Student: The target is an Ecp2 effector domain protein from the fungus Teratosphaeria: MGIKTIITAITSMTLSGIASGSPVLAERANTTGFWNTNPNQGEQSCYASDYFKKVDYAVYVGYPWQDFGNSGCGKLQDCIEDAAEADGDWKLSEWGCSSYNGYVEGKVVYITFRASLRGHADGINACLTTAFPSVNGFNCPQY
The starting antibody Fv, with each chain numbered sequentially, is: VH: QVQLQQSDAELVKPGASVKISCKASGYKFRRGYAHWAKQKPEQGLEWIGYILPRVGFTKYNEKFKGKATLTADKSSSTAYMQLNSLTSEDSAVYFCKRPEIPHWGQGTTLTVSS VL: DIQMTQSPASLSVSVGETVTITCRASENIYDSLAWYQQKQGKSPQLLVYAADSLADGVPSRFSGSGSGTQYSLKINSLQSEDFGSYYCQHGYSGPRTFGGGTRLEIK

The predicted pose of the binder on its target:
């Protein structure tokens, strides 16, 4: 797979469970494996949805919102825009960056955006790593 | 107008190092990647690597690791490629390219003479 | 690394003929493919991006097509200014390798 959110297939599971239960858009895995909307501090989850010439990203970061905030979001947006829209006519769109689930002093930063398919994952992951130096393993998929 | 201006041709001796520059004007230097390519006379294009000036991230063709070092200086809007331990095999034209610009730099001819 | 296999390496053709150049990627590159034209002694110039989108100012006799691992550049009714070298390059992932090039010569 090289990839992903990969649904962990237990070797004893039937093929029907895998075929029927796999998300249509989970064609490759991220290194965290599953959707994890509540990662531990210092962990992260990145999901990418592929559709024609665009990729939607959703990133959950185990990092205190109070230490990131709207200023962190703005700096991160600027970085990803420089990386993700580098090549031609495509622009970064559908940007979202907030505390996930609305908890006071939330422990998860939630980031969403739409980027072109033109090879920007290296730059996106570099931007995330720069923005969250205490968080390891950013490897949002390339499409 | 948007331009990539490369440094002048270089004539150097084997074993030396050279630093080729690529100055951007007319667009936001931090946006996108600066790519470098090599082309020997009458031959094809060989991708060397890129740098993302916004954060300094680099990626190299394995063939050029240790040979090429890519840097960027945002204050001067200039990307640099240093080539080390030059041999006659390094004699070529070197191009810089920014993906958001339809034209490449004009090329820098490097001649390594014995 | 993704390998780009470009063919043919050279063609000798006459003005007015139709030419097809192909690039095969060693894995899916999701339409992240560009075609460049390079005339003798000049820098390459972009013809096609995103596999099938013509760059501004490129004549409509050029067209790109393909998906997955198989991509083509077609030149209908070849003109004298179309002779030169052509390269594909993927922009998808890892090293952004070029195809080996196609030298298009007048017959």
């Amino acid at each position: 797979m090289g990839i992903k959110t990969i649904i962990t297939a237990i070797t004893s599971m039937t093929l029907s469970g895998i075929a029927s239960g796999s998300p249509v858009l989970a064609e490759r895995a991220n290194t965290t494996g599953f959707w994890n909307t509540n990662p531990n501090q210092g962990e992260q989850s990145c999901y990418a949805s592929d559709y024609f010439k665009k990729v939607d990203y959703a990133v959950y970061v185990g990092y205190p919102w109070q230490d990131f905030g709207n200023s962190g979001c703005g700096k991160l947006q600027d970085c990803i825009e420089d990386a993700a829209e580098a090549d031609g006519d495509w622009k970064l769109s559908e940007w979202g960056c907030s505390s996930y689930n609305g908890y006071v002093e939330g422990k998860v930063v939630y980031i969403t955006f739409r980027a072109s398919l033109r090879g920007h994952a290296d730059g996106i992951n570099a931007c995330l790593t720069t923005a969250f130096p205490s968080v390891n393993g950013f490897n949002c998929p390339q499409y | 107008q948007v331009q990539l201006q490369q440094s002048d041709a270089e004539l150097v001796k084997p074993g030396a190092s050279v630093k080729i520059s690529c100055k951007a004007s007319g667009y936001k230097f931090r946006r996108g990647y600066a790519h470098w390519a090599k082309q020997k006379p009458e031959q094809g294009l060989e991708w060397i690597g890129y740098i993302l000036p916004r954060v300094g991230f680099t990626k190299y063709n394995e063939k050029f690791k240790g040979k090429a070092t890519l840097t960027a200086d945002k204050s001067s809007s200039t990307a640099y490629m240093q080539l080390n331990s030059l041999t006659s095999e390094d004699s070529a034209v070197y191009f810089c390219k920014r993906p958001e610009i339809p034209h490449w730099g004009q090329g820098t001819t490097l001649t390594v003479s014995s | 690394d993704i390998q780009m296999t470009q063919s043919p390496a050279s063609l000798s053709v006459s003005v007015g003929e139709t030419v097809t150049i192909t690039c095969r990627a060693s894995e899916n590159i999701y339409d992240s493919l560009a075609w460049y034209q390079q005339k003798q002694g000049k820098s390459p110039q972009l013809l096609v991006y995103a596999a099938d989108s013509l760059a501004d100012g490129v004549p409509s006799r050029f067209s790109g097509s393909g998906s997955g691992t198989q991509y083509s550049l077609k030149i209908n009714s070849l003109q004298s200014e179309d002779f030169g070298s052509y390269y594909c390059q993927h922009g998808y992932s890892g090293p952004r390798t070029f195809g080996g090039g196609t030298r298009l010569e007048i017959k």
Where is the site?

Tutor: It spans acidic helical stretches around D82 and D122, neighbouring loops and the C-terminus. All structures and outcomes here are computed, not measured.

Student: VH Y33 hydrogen-bonds to target G123's backbone, and VH Y50 to D122. What is the predicted effect of VH Y33D/Y50E on affinity?

Tutor: Strongly negative, with no reliable pose. Replacing aromatics with carboxylates probably invites repulsion from this acidic surface.

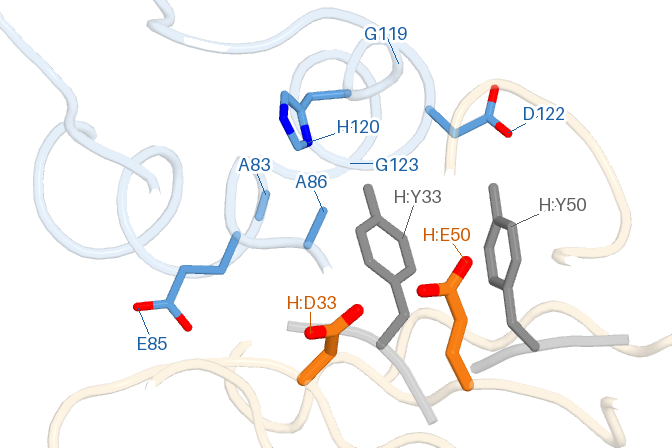
VH Y33D/Y50E near target D122 and G123, with old side chains gray, new ones orange and target residues blue. Dashes in these pictures mark polar contacts in a single prediction; the text counts only contacts that most of the models share.

Student: VH R31 grazes target D82, while VH G56 and VL S53 lack steady contacts. Is VH R31L/G56D with VL S53D predicted to strengthen or weaken binding?

Tutor: To weaken it greatly, leaving no dependable pose. The added negative charge may be responsible, though no swap is isolated.

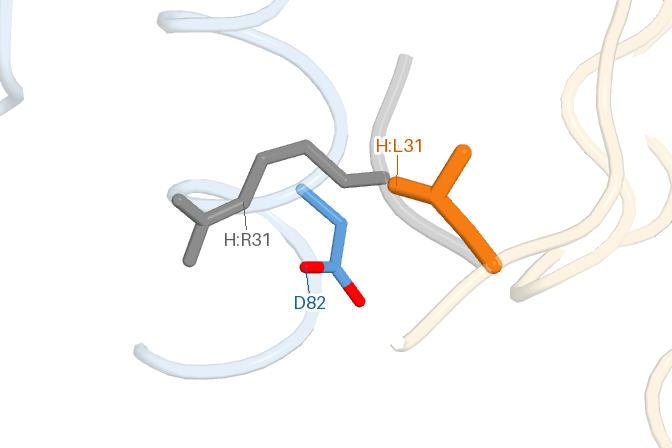
VH R31L laid onto the earlier pose, beside target D82.

Student: VL Y30 packs against target Y143, VL Y92 against Q142 and Y143, and VL R96 bonds to G119 and D122. Would VL Y30L/Y92R/R96N bind better or worse?

Tutor: Neither, in the prediction. VL N96 loses those bonds, but L30 adds packing against target L117, and R92 hydrogen-bonds to the backbone of L117, Q142 and Y143, perhaps compensating.

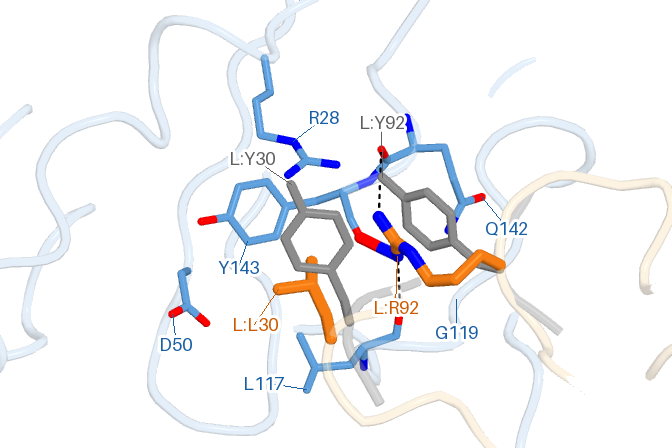
VL Y92R/Y30L near target L117, Q142 and Y143.

Student: VL A50 has no steady contact. Will VL A50S engage the target more strongly?

Tutor: No, about as strongly, as modelled. Serine only brushes target R118, so the starting design remains our template.

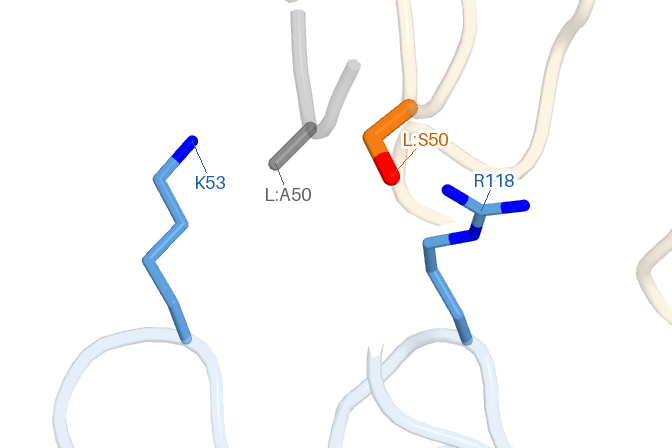
VL A50S near target K53 and R118.

Student: VH Y33 bonds to target G123, VH L52 rests on A83, and VL Y49 makes no lasting contact. Do VH Y33R/L52H and VL Y49L favour complex formation?

Tutor: It is predicted to be heavily disfavoured, with no credible pose. Positive charge apparently cannot make up for what this combination removes.

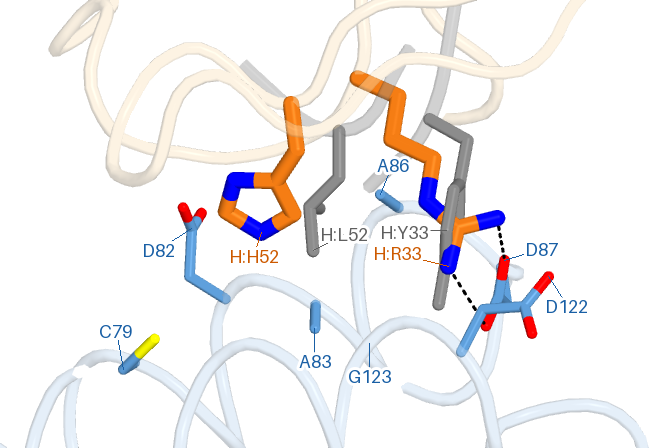
VH Y33R/L52H near target D82, A83 and G123.

Student: VL S32 just reaches target R118. Is VL S32V an improvement over the template?

Tutor: Yes, a predicted improvement, and the new template. Valine packs against R118, probably suiting the nonpolar stem of arginine, and VH Y33 gains packing against target H120 and G123.

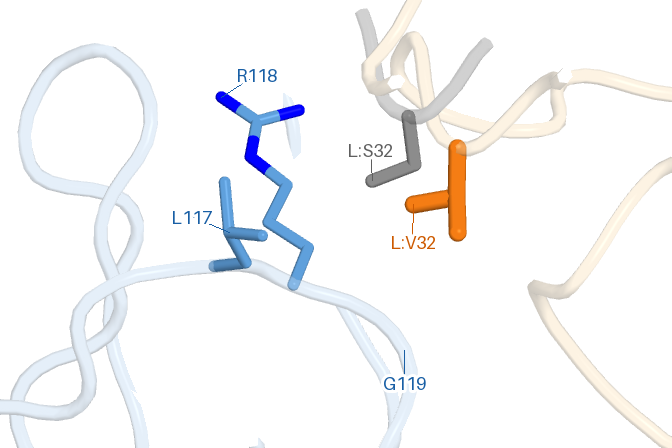
VL S32V beside target L117, R118 and G119.

Student: VL G91 skims target G119. What does VL G91S do to predicted affinity?

Tutor: Essentially nothing. Serine only grazes target E85 and G119, while VH Y33 loses its H120 packing.

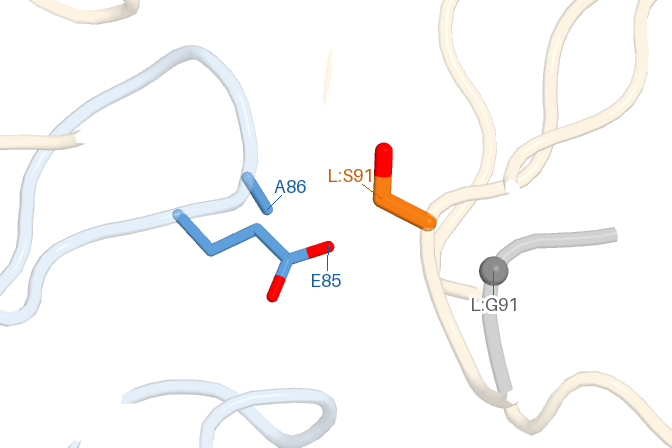
VL G91S near target E85 and A86.

Student: VH E100 lightly touches target E85 and A86. Does VH E100P strengthen or weaken binding?

Tutor: Predicted binding stays about the same, so it is not kept. Proline packs against target A84 and makes a backbone hydrogen bond with G88. Elsewhere, gains seem to offset losses, such as VH R54's bond to D78.

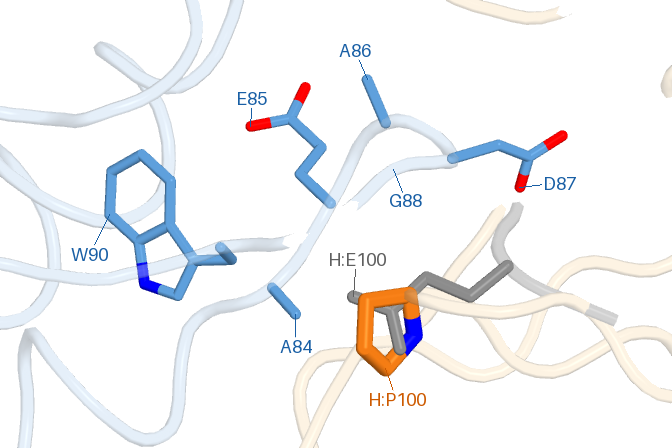
VH E100P near target A84, E85 and G88.

Student: VH R54 salt-bridges target D82 and lies against D78 and C79, while VL Y92 holds Q142 and Y143. Would VH R54A with VL Y92W be better or worse?

Tutor: Worse, by prediction. Tryptophan keeps much of tyrosine's contact, but alanine hardly reaches C79 and D82, making the lost arginine the likelier cause.

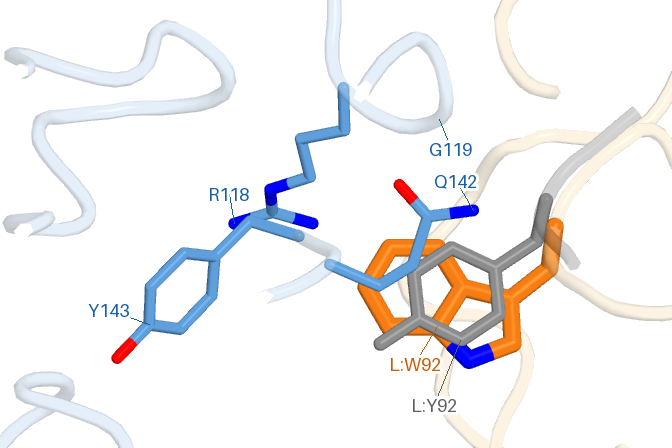
VL Y92W beside target G119, Q142 and Y143.

Student: VH P53 has no steady contact, and VL D31 grazes target K53. Will VH P53I with VL D31Y engage more strongly?

Tutor: Yes, the modelled binding is stronger, and both enter the template. VL Y31 packs against target K53, while VH I53 stays out of contact. VH L52 gains packing against D82, though VH G32 loses its backbone bond there. A ring lying along lysine may help, but loop reshaping could too.

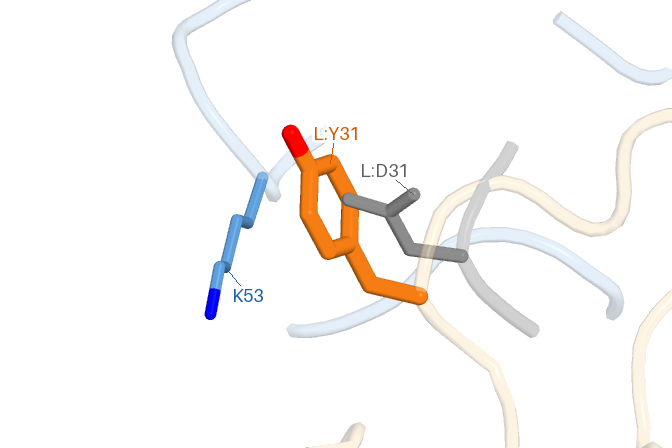
VL D31Y beside target K53.

Student: VL G91 now brushes target R118 and G119. Does VL G91T favour the complex?

Tutor: Predicted formation is unaffected. Threonine merely skims G119 and, like serine, seems to find little to hold.

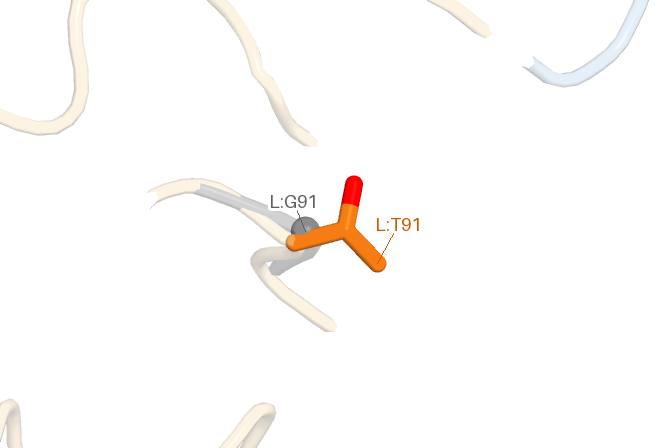
VL G91T, with no target residue close enough to draw.

Student: VH L52 packs against target D82, A83 and G123, and VL D52 salt-bridges K53. Does VH L52M with VL D52I improve on the template?

Tutor: No, it is a large predicted step backward. Methionine loses G123, isoleucine cannot pair with K53, and VL Y31 stops packing there too. Losing that lysine may matter most, though the swaps are not separated.

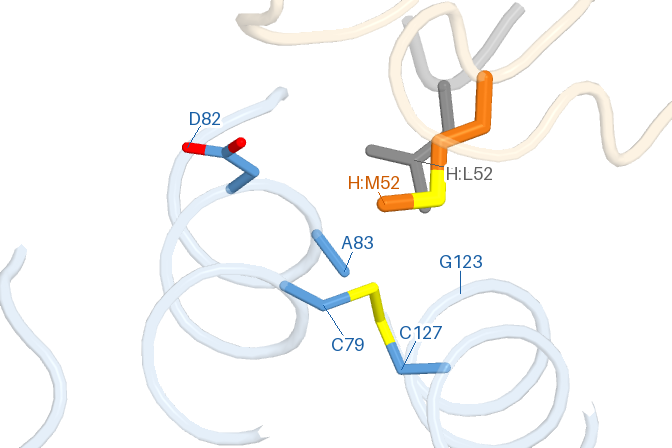
VH L52M near target D82, A83 and G123.

Student: VH E100 rests on target W90 near the like-charged E85, VL Y31 packs against K53, and VL R96 bonds to G119's backbone. How does VH E100Q with VL Y31K/R96S affect affinity?

Tutor: Negatively, in the prediction. Glutamine only grazes E85, both new VL residues lose contact, and VL D52's salt bridge disappears. VL K31 may repel target K53. Losing VL R96 was tolerated earlier, so it is a less obvious cause.

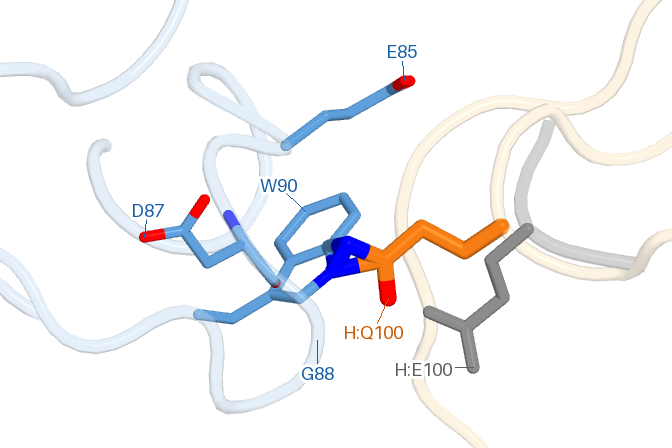
VH E100Q near target E85 and W90, with the old binder laid onto the new pose.

Student: VH E100 still sits by target E85 and W90, while VH F29 and VL S53 lack steady contacts. Does VH F29L/E100P with VL S53N strengthen or weaken binding?

Tutor: It is predicted to strengthen it, and this mutant becomes the template. VH P100 keeps the W90 packing and bonds backbone to backbone with G88, and VH P102 gains packing against D87. Relieved repulsion may contribute, but E100P alone was neutral earlier. The changed template or the other swaps, which make no steady contact, may matter.

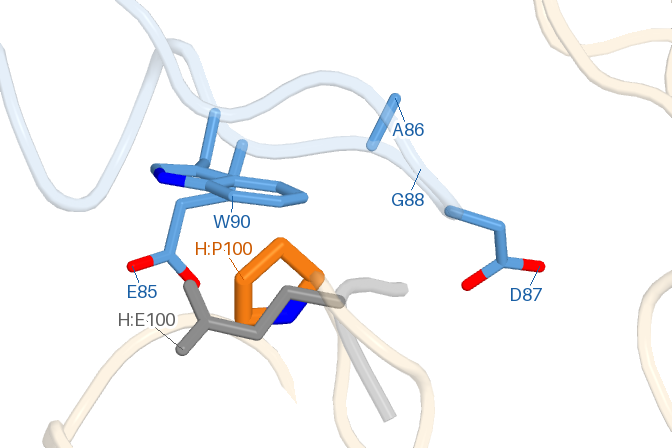
VH E100P near target E85, G88 and W90.

Student: VH Y33 now packs against target A83 and hydrogen-bonds to its backbone. Would VH Y33H be better or worse?

Tutor: Far worse, as computed. Histidine keeps the packing and gains hydrogen bonds to E85, but the A83 bond goes, as does VH R30's salt bridge with D82. Tyrosine's size and reach probably matter, consistent with the aspartate and arginine mutants.

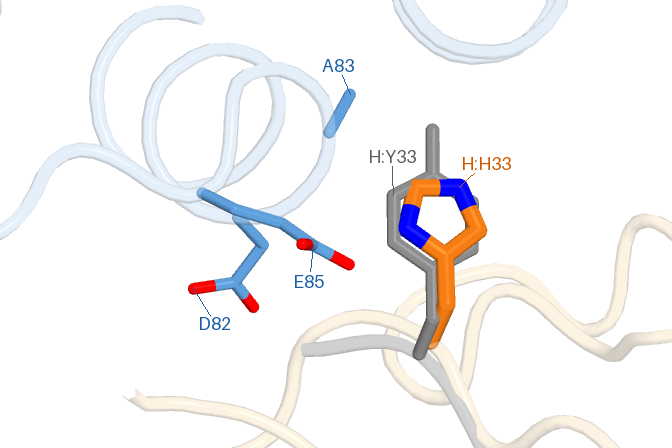
VH Y33H near target D82, A83 and E85, with the old binder laid onto the new pose.

Student: VH R54 contacts target D78, C79 and D82, and VH P102 packs against D87. Will VH R54S/P102E engage more strongly?

Tutor: No, much less strongly, by prediction. Serine hardly reaches the helix, glutamate sits near the like-charged E85, and VH K97 and VL Y36 lose their bonds to D87. Both swaps plausibly hurt on this acidic face.

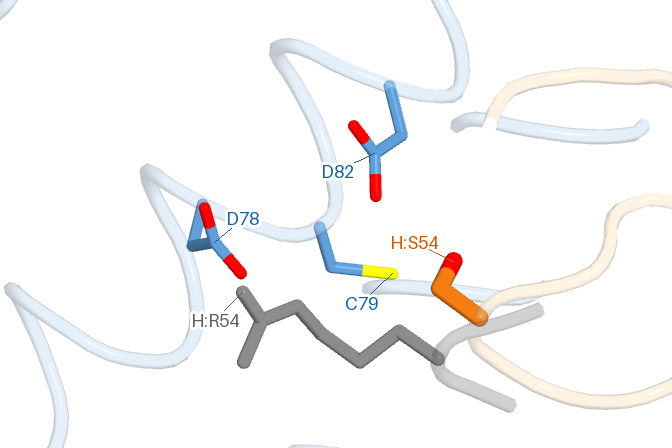
VH R54S near target D78, C79 and D82.

Student: Which design comes out best overall?

Tutor: The template carrying VH F29L/P53I/E100P and VL D31Y/S32V/S53N, predicted to bind far better than the start: VH: QVQLQQSDAELVKPGASVKISCKASGYKLRRGYAHWAKQKPEQGLEWIGYILIRVGFTKYNEKFKGKATLTADKSSSTAYMQLNSLTSEDSAVYFCKRPPIPHWGQGTTLTVSS VL: DIQMTQSPASLSVSVGETVTITCRASENIYYVLAWYQQKQGKSPQLLVYAADNLADGVPSRFSGSGSGTQYSLKINSLQSEDFGSYYCQHGYSGPRTFGGGTRLEIK

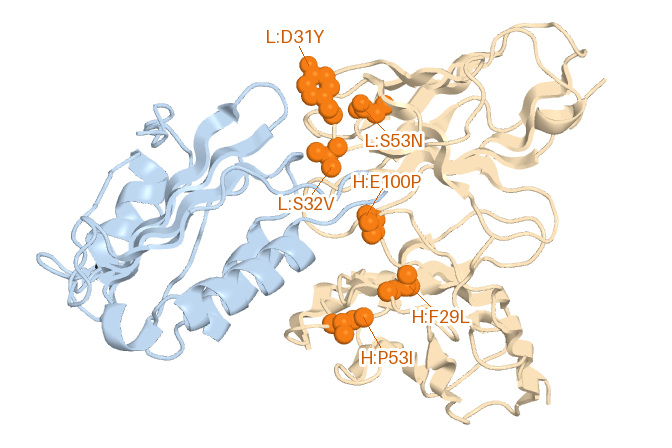
The final complex, target pale blue and binder pale orange, with side chains changed from the start as orange spheres.

Student: What does this target want from a binder?

Tutor: The predictions favor positive side chains facing its acids: VH R30 and R54 at D82, VH K59 at D122, and VH K97 at D87. They favor tyrosine at VH 33 and leucine at VH 52 over target A83, with VH F57 against D122 and A126, and prolines at VH 100 and 102 along the D87 to W90 loop.

At the target's basic residues, they favor valine at VL 32 against R118, and VL Y31 and D52 at K53. VL 30, 50, 91, 92 and 96 tolerate some change. The predictions argue against adding acids near the acidic face, shortening VH R54, replacing VH Y33 or giving up the contacts with K53, although only the VH Y33 warning rests on an isolated swap.